Designing a nanobody against an S1 RNA binding domain-containing protein

The target is an S1 RNA binding domain-containing protein from Actinomycetes.

Target sequence: MDEYAWPAGPEVPEPEAVRRSWAETVVALPVGSHVGGEVIGRQRFGVFIRVEGISNAVALAEITAMPRGMELPPLGAHVEGTVIDHAHHNHQVKIRLPV

Starting nanobody, numbered sequentially along the chain: EVQLVESGGGVVQPGGSLRLSCAASGFTLSDYDMYWYRQAAGIERELIAAIYSGGSTSYVDSVKGRFTISRDNSENTMYLQMNSLRAEDTGLYYCARIDFSPDSWSLSGNAIWGQGTLVTVSS

Co-folded model of the target and the binder:
Amino acid sequence: MDEYAWPAGPEVPEPEAVRRSWAETVVALPVGSHVGGEVIGRQRFGVFIRVEGISNAVALAEITAMPRGMELPPLGAHVEGTVIDHAHHNHQVKIRLPV
Amino acid sequence: EVQLVESGGGVVQPGGSLRLSCAASGFTLSDYDMYWYRQAAGIERELIAAIYSGGSTSYVDSVKGRFTISRDNSENTMYLQMNSLRAEDTGLYYCARIDFSPDSWSLSGNAIWGQGTLVTVSS
């Protein structure tokens, strides 16, 4: 049974760095684009992902954006998905995980 | 000062419909990601639907095709249209503003909840 954890530790981007890079992140990850990364946080509502290939980008895949019956990916797992929205107020990329 | 107030719950027969409302005050609803949760007796709250600040929506599979989340920005109100209701949809329905900031990763520190509105599906 995989653990639930909030994002913590040195691999979690600093909030100021995430904010500072946000405009570049939005340009690099338009809605509909493909994104991959590693799970850095896991909760009952979804998983937080450190986006690979883009400095200081964080994504969230919520259970509403996952296939039916999919188990939440474990911490450290690599996941891939599609950008569905940008949360400009907290600088998070919302993504959907495929079947 | 920041508040969410749910309304529209009630008793309905299986196959029936209800429309829930979530009136927001103290903030602009469309600037945030907004969520509907439900809680059956003895179970933790579960996320069922989201409307993101950009307008995209997402649903868990158990409600997809039956429930529609929407918002009216001029009324600062979010809605959940629930159709084809089933007994298992019975529960207390909450709207929430949840903000998962990088510098605050606690749900209780990032969430504003309403008091909930009860939906009972029974014959």
């Amino acid at each position: 049974m995989d653990e639930y954890a909030w994002p913590a530790g040195p691999e979690v981007p600093e909030p100021e760095a995430v904010r500072r890079s946000w405009a570049e992140t939005v340009v690099a990850l338009p809605v509909g684009s493909h994104v991959g990364g590693e799970v850095i946080g896991r909760q009952r509502f979804g998983v937080f992902i450190r986006v690979e290939g883009i400095s200081n980008a964080v994504a969230l895949a919520e259970i509403t954006a996952m296939p039916r019956g999919m188990e939440l990916p474990p911490l450290g797992a690599h996941v891939e998905g599609t950008v569905i929205d940008h949360a400009h107020h907290n600088h998070q990329v919302k993504i959907r995980l495929p079947v | 000062e920041v508040q969410l107030v749910e309304s529209g719950g009630g008793v309905v027969q299986p196959g029936g419909s209800l429309r829930l409302s979530c009136a927001a005050s103290g903030f602009t609803l469309s600037d945030y990601d907004m969520y509907w949760y439900r809680q059956a007796a003895g179970i933790e709250r579960e996320l069922i639907a989201a409307i993101y600040s950009g307008g995209s929506t997402s649903y868990v599979d158990s409600v997809k095709g039956r429930f529609t989340i929407s918002r009216d920005n001029s009324e600062n109100t979010m809605y959940l249209q629930m159709n084809s209701l089933r007994a298992e949809d019975t529960g207390l329905y909450y709207c929430a503003r949840i903000d998962f900031s990088p510098d605050s990763w606690s749900l209780s520190g990032n969430a504003i909840w309403g008091q909930g509105t009860l939906v009972t599906v029974s014959s």

All structures and binding effects described here come from computation, not from measurement.

1. Q: The starting design is our incumbent, the best so far. Its CDR2 residue S58 rests against target T64 and hydrogen-bonds to target R96. What happens to binding in the S58Y mutant? A: It likely goes down. The mutant cannot be placed reliably on the target, so its contacts are unknown. Tyrosine may be too large for the space serine occupies.

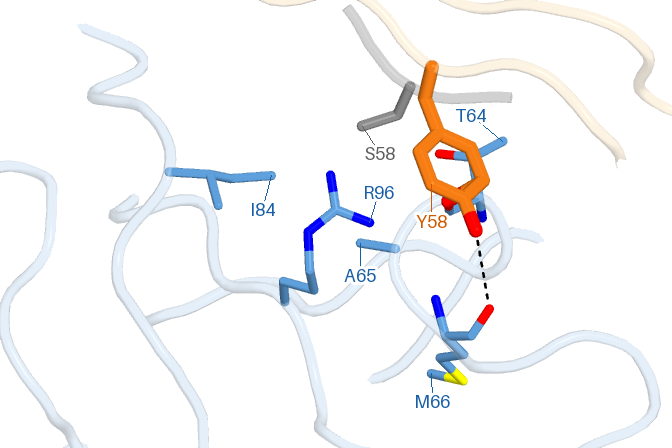
S58Y is shown with the old side chain gray, the new one orange, and target residues, including T64 and R96, blue. Here and below, any dashes link polar atoms that lie close in one sampled model; the text counts only contacts that most of the models share.

2. Q: Binder L107, in CDR3, lies against target W6. How would L107S change the interaction? A: It likely wouldn't change it. Serine only grazes W6. Binder W105 also leaves W6 and takes over from binder P102 against target P15, a rearrangement that may offset the loss.

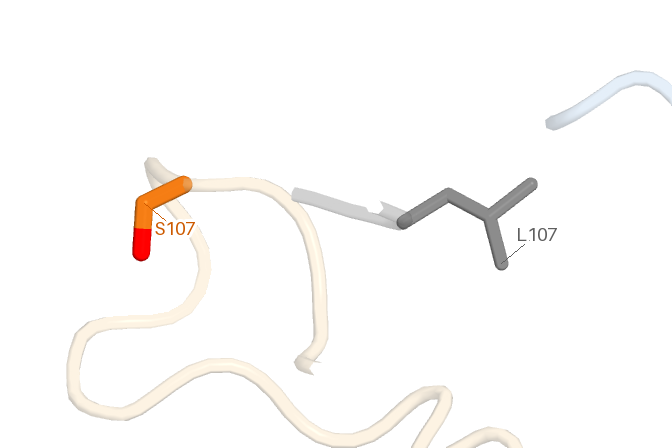
L107S is shown with the old binder overlaid on the new pose.

3. Q: Binder F100, in CDR3, nestles against target F45, F48 and L60, and its backbone hydrogen-bonds to target Q92. Is the F100Y mutant predicted to bind less or more avidly than the incumbent? A: About equally avidly, in the model. Tyrosine loses the Q92 bond but keeps the same hydrophobic partners, which may explain why it is tolerated.

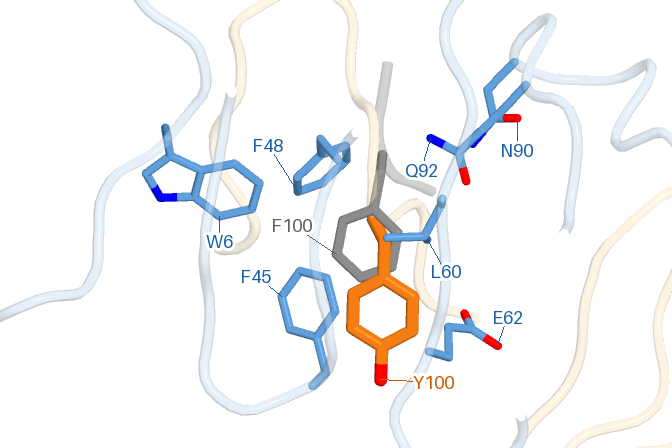
F100Y is shown among target residues including F45, F48, L60 and Q92.

4. Q: Binder L107 touches target W6 with an aliphatic side chain. What happens to binding with the aromatic replacement L107F? A: It likely stays put. Phenylalanine also lies against W6, apparently offering the tryptophan nothing that leucine does not.

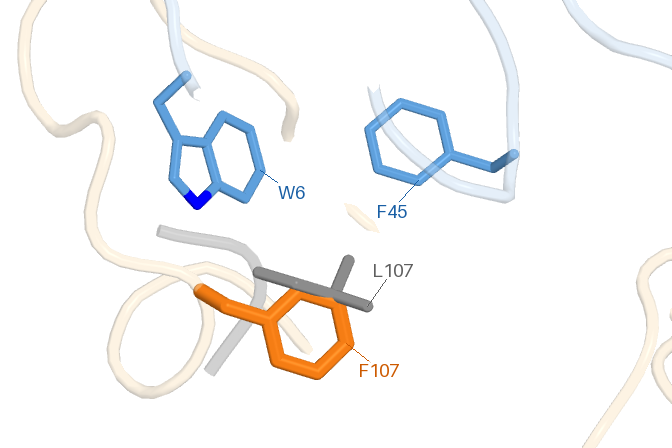
L107F is shown with target W6 and F45.

5. Q: Binder G55, in CDR2, makes only glancing contact with target D85. How would G55Y change the interaction? A: It would be expected to weaken it. No dependable bound arrangement emerges. Glycine permits backbone turns that other residues resist, so tyrosine may distort this loop.

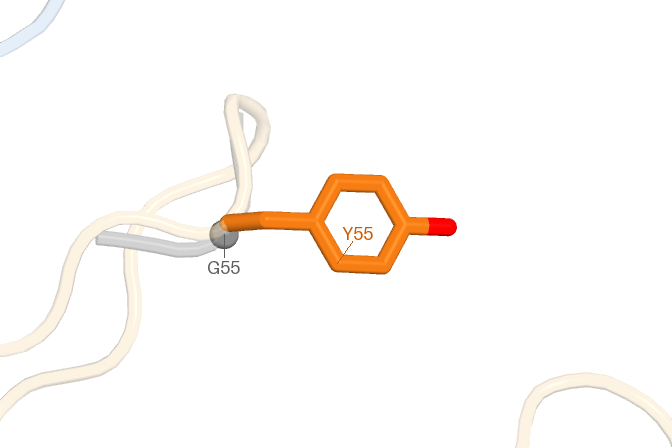
G55Y is shown with no target residue near enough to draw.

6. Q: L107V shortens the binder side chain that meets target W6. Is this mutant predicted to bind less or more avidly than the incumbent? A: About equally avidly, by prediction. Valine has no lasting target contact. Binder W105 trades target W6 for P15 and V58, while binder F100 loses target F48. With serine, phenylalanine and valine all tolerated, position 107 seems to contribute little.

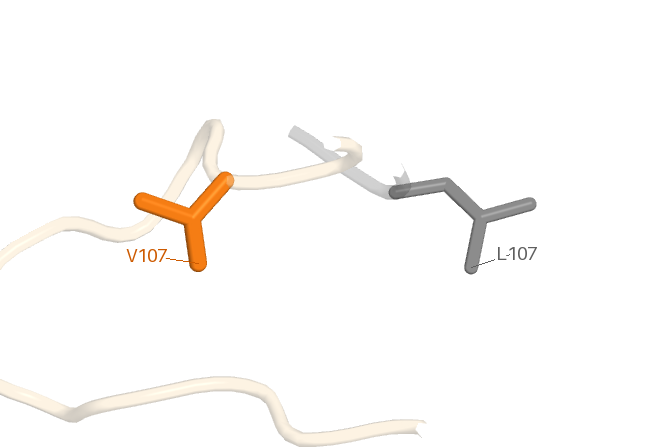
L107V is shown with the old binder superimposed on the new pose.

7. Q: Binder S53, in CDR2, brushes target D85, H86, A87 and H88. What happens to binding in the S53G mutant? A: It likely stays put. Glycine keeps only a faint touch on D85, and binder D99 gains contact with target H89. The serine's light contacts appear dispensable here.

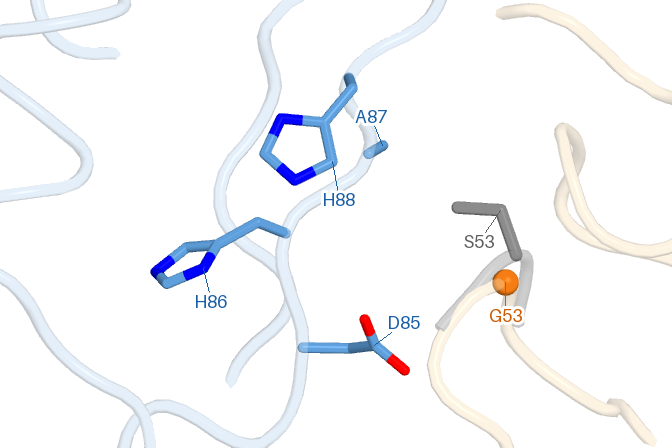
S53G is shown beside target D85, H86, A87 and H88.

8. Q: The backbone of binder G54, in CDR2, hydrogen-bonds to target D85. How would G54T change the interaction? A: It would likely weaken it. The modelled complex is too uncertain to read contacts from. A side chain here may disturb the turn that presents the backbone to D85.

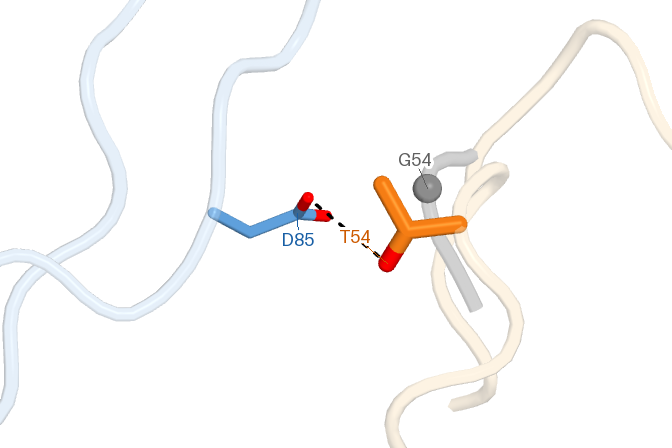
G54T is shown with target D85.

9. Q: Binder Y32, in CDR1, leans on target H89. Would you expect the Y32S mutant to bind less or more avidly than the incumbent? A: About equally avidly, as computed. Serine hardly reaches H89, which suggests that the contact between the rings adds little.

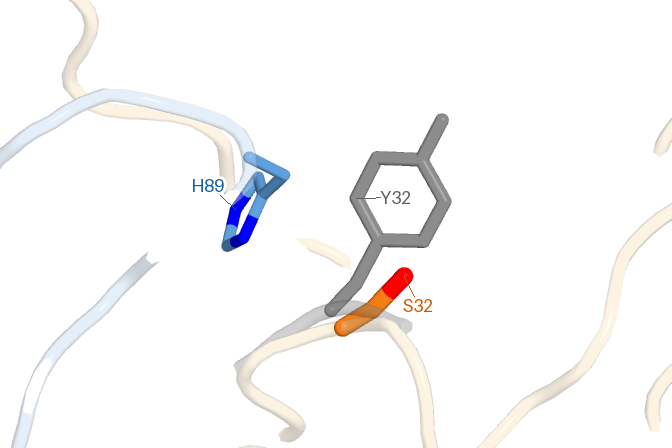
Y32S is shown with target H89.

10. Q: Binder Y52, in CDR2, hydrogen-bonds to target E62 and fits against target E62, I84, D85 and K94. What happens to binding in the Y52V mutant? A: It likely goes down. The prediction settles on no trustworthy placement. Valine lacks both the broad ring and the hydroxyl, so it probably cannot span this partly charged surface.

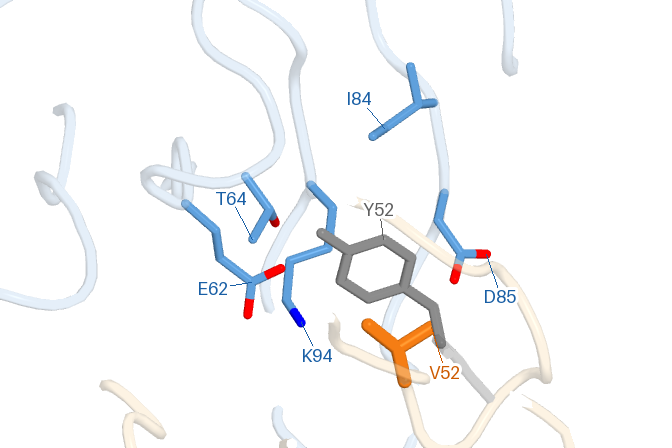
Y52V is shown with target E62, T64, I84, D85 and K94.

11. Q: Binder F100 holds its ring against target F45, F48 and L60, with its backbone bonded to target Q92. How would F100N change the interaction? A: It is predicted to strengthen it, and this mutant becomes the incumbent. Asparagine keeps the F45 contact and Q92 bond and adds a hydrogen bond to target E62. Binder P102 moves from target P15 to W6 and F48, binder W105 leaves W6, and the binder's G55 backbone bonds to target D85. A short amide may suit the acidic edge of this hydrophobic patch better than either ring, with the proline covering F48 instead.

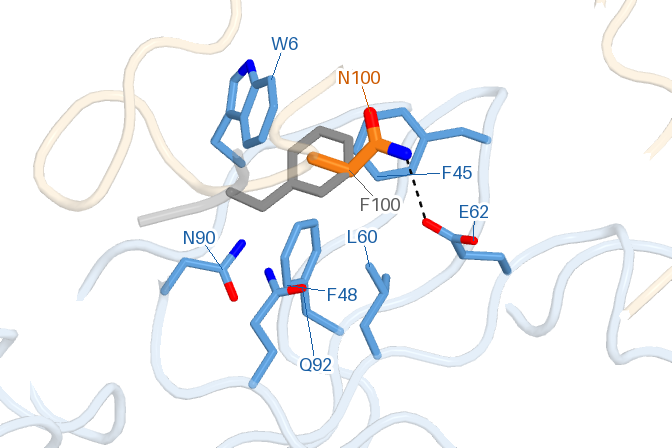
F100N is shown among target residues including F45, F48, E62 and Q92.

12. Q: Binder S56, in CDR2, hydrogen-bonds to the backbone of target I84 and sits against target D85, bonding to it through both side chain and backbone. Is the S56Y mutant predicted to bind less or more avidly than the incumbent? A: Far more avidly, in the model, so S56Y joins F100N. Tyrosine gives up those bonds and lies against I84. Binder S58 gains a hydrogen bond to target T64, while binder S53, G55 and T57 lose theirs to target H86, D85 and R96, respectively. Binder D33 also comes near the like-charged D85. Covering the hydrophobic isoleucine may outweigh polar bonds that compete with water, though the contacts do not fully explain so large a gain.

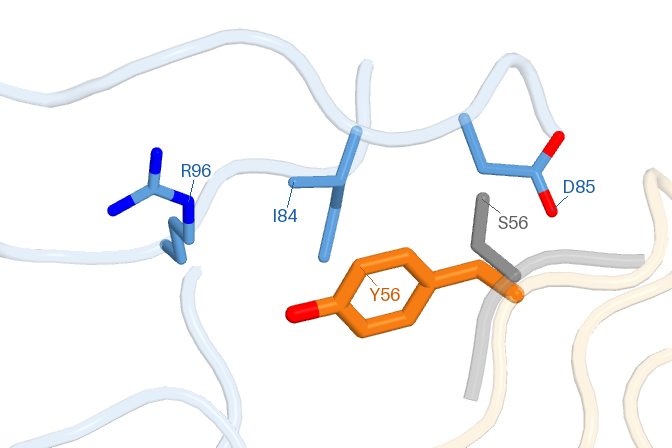
S56Y is shown with target I84, D85 and R96.

13. Q: Binder N110, in CDR3, has no persistent contact with the target. What happens to binding in the N110F mutant? A: It likely stays put. Phenylalanine finds no partner either, so its hydrophobic surface presumably goes unused.

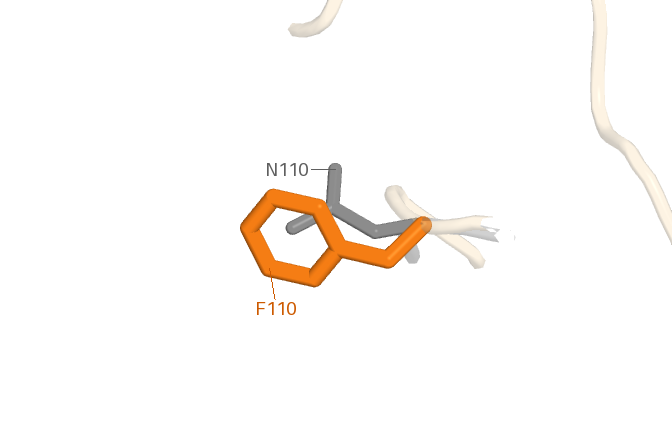
N110F is shown with no target residue within drawing range.

14. Q: Binder L29, in CDR1, does not consistently touch the target. How would L29F change the interaction? A: It is predicted to weaken it greatly. Phenylalanine stays off the target too, and binder D33 loses contact with target H89. That hardly accounts for the size of the drop, but the larger ring may disturb the packing that supports CDR1.

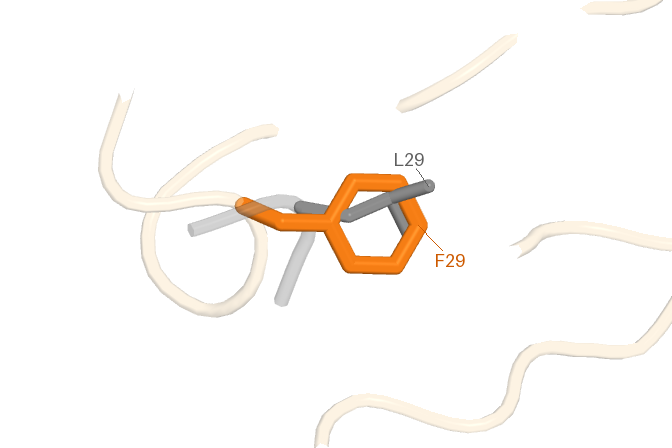
L29F is shown with no target residue close enough to include.

15. Q: Binder D103, in CDR3, has no regular partner on the target. Would you expect the D103Y mutant to bind less or more avidly than the incumbent? A: More avidly, by prediction, and the incumbent becomes S56Y/F100N/D103Y. Tyrosine hydrogen-bonds to the backbone of target P13 and rests on target P15. Binder P102 gains target V58 and binder S104 gains target W6, while binder D33 loses target H89 and binder W105 loses target P7. Tyrosine plausibly suits this proline-rich stretch, offering a flat face to proline and a hydroxyl to the backbone.

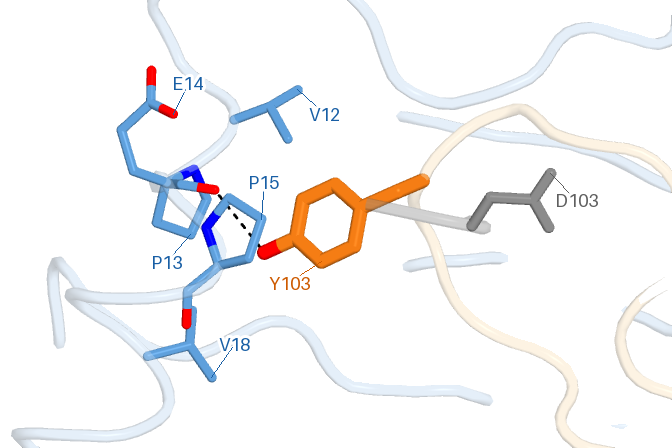
D103Y is shown near target P13, E14 and P15, with the old binder overlaid on the new pose.

16. Q: Binder S106, in CDR3, makes no sustained target contact. What happens to binding in the S106D mutant? A: It likely stays put. Aspartate is similarly unengaged. Binder D99 leaves target N90 to hydrogen-bond with target H89, and binder W105 meets target P15, shifts that may roughly cancel.

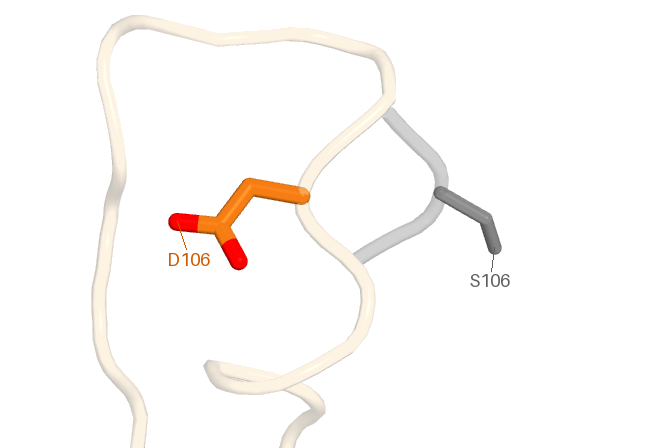
S106D is shown with the old binder superimposed on the new pose.

17. Q: Binder L29 still lacks a stable target contact in the incumbent carrying D103Y. How would L29F change the interaction here? A: It would likely weaken it. Phenylalanine again finds no partner, and binder P102 loses target V58. A setback in both backgrounds suggests an indirect effect on the nanobody's own shape.

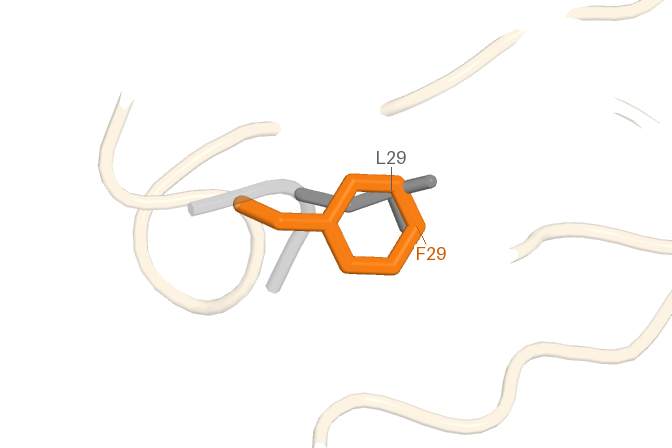
L29F is shown with no target residue near enough to appear.

18. Q: Binder G54 hydrogen-bonds through its backbone to the acidic target residue D85. Is the G54R mutant predicted to bind less or more avidly than the incumbent? A: Less avidly, as computed. Arginine touches D85 but forms no salt bridge, and the backbone bond disappears. Since threonine also fares worse, this turn probably depends on glycine's small size or flexibility.

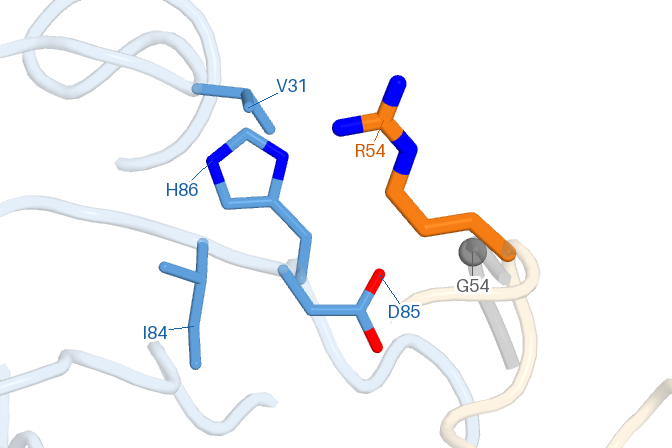
G54R is shown with target V31, I84, D85 and H86.

The best design overall is S56Y/F100N/D103Y. It has a confidently modelled interface and is predicted to bind far better than the starting nanobody.

Final sequence: EVQLVESGGGVVQPGGSLRLSCAASGFTLSDYDMYWYRQAAGIERELIAAIYSGGYTSYVDSVKGRFTISRDNSENTMYLQMNSLRAEDTGLYYCARIDNSPYSWSLSGNAIWGQGTLVTVSS

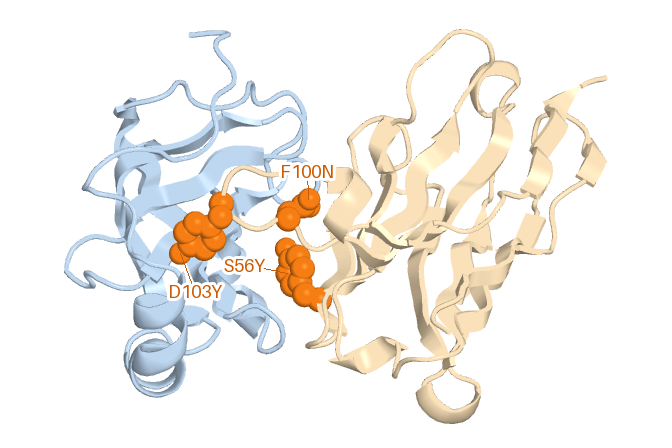
The whole final complex is shown with the target pale blue, the binder pale orange, and the replacements S56Y/F100N/D103Y as orange spheres.

The predictions favor aromatic side chains where they reach a hydrophobic partner: binder Y56 on target I84, and binder Y103 on target P15 with a bond to the target's P13 backbone. At binder position 100, they prefer asparagine, which bonds to target E62 while still touching target F45, over either aromatic tried.

In the binder's CDR2, they favor keeping Y52 across target E62, I84, D85 and K94, glycines at 54 and 55, and a small polar S58 beside target T64. The final model also pairs binder D33 with target K94, binder Y35 with target E62, binder L47 and V60 with target I63, and binder P102 with target P7, F48 and V58, though no replacement tests these positions.

The predictions argue against tyrosine at binder positions 55 and 58, threonine or arginine at 54, valine at 52, and phenylalanine at 29, even though that position has no lasting target contact. The replacements tried at binder positions 32, 53, 106, 107 and 110 leave predicted binding about the same.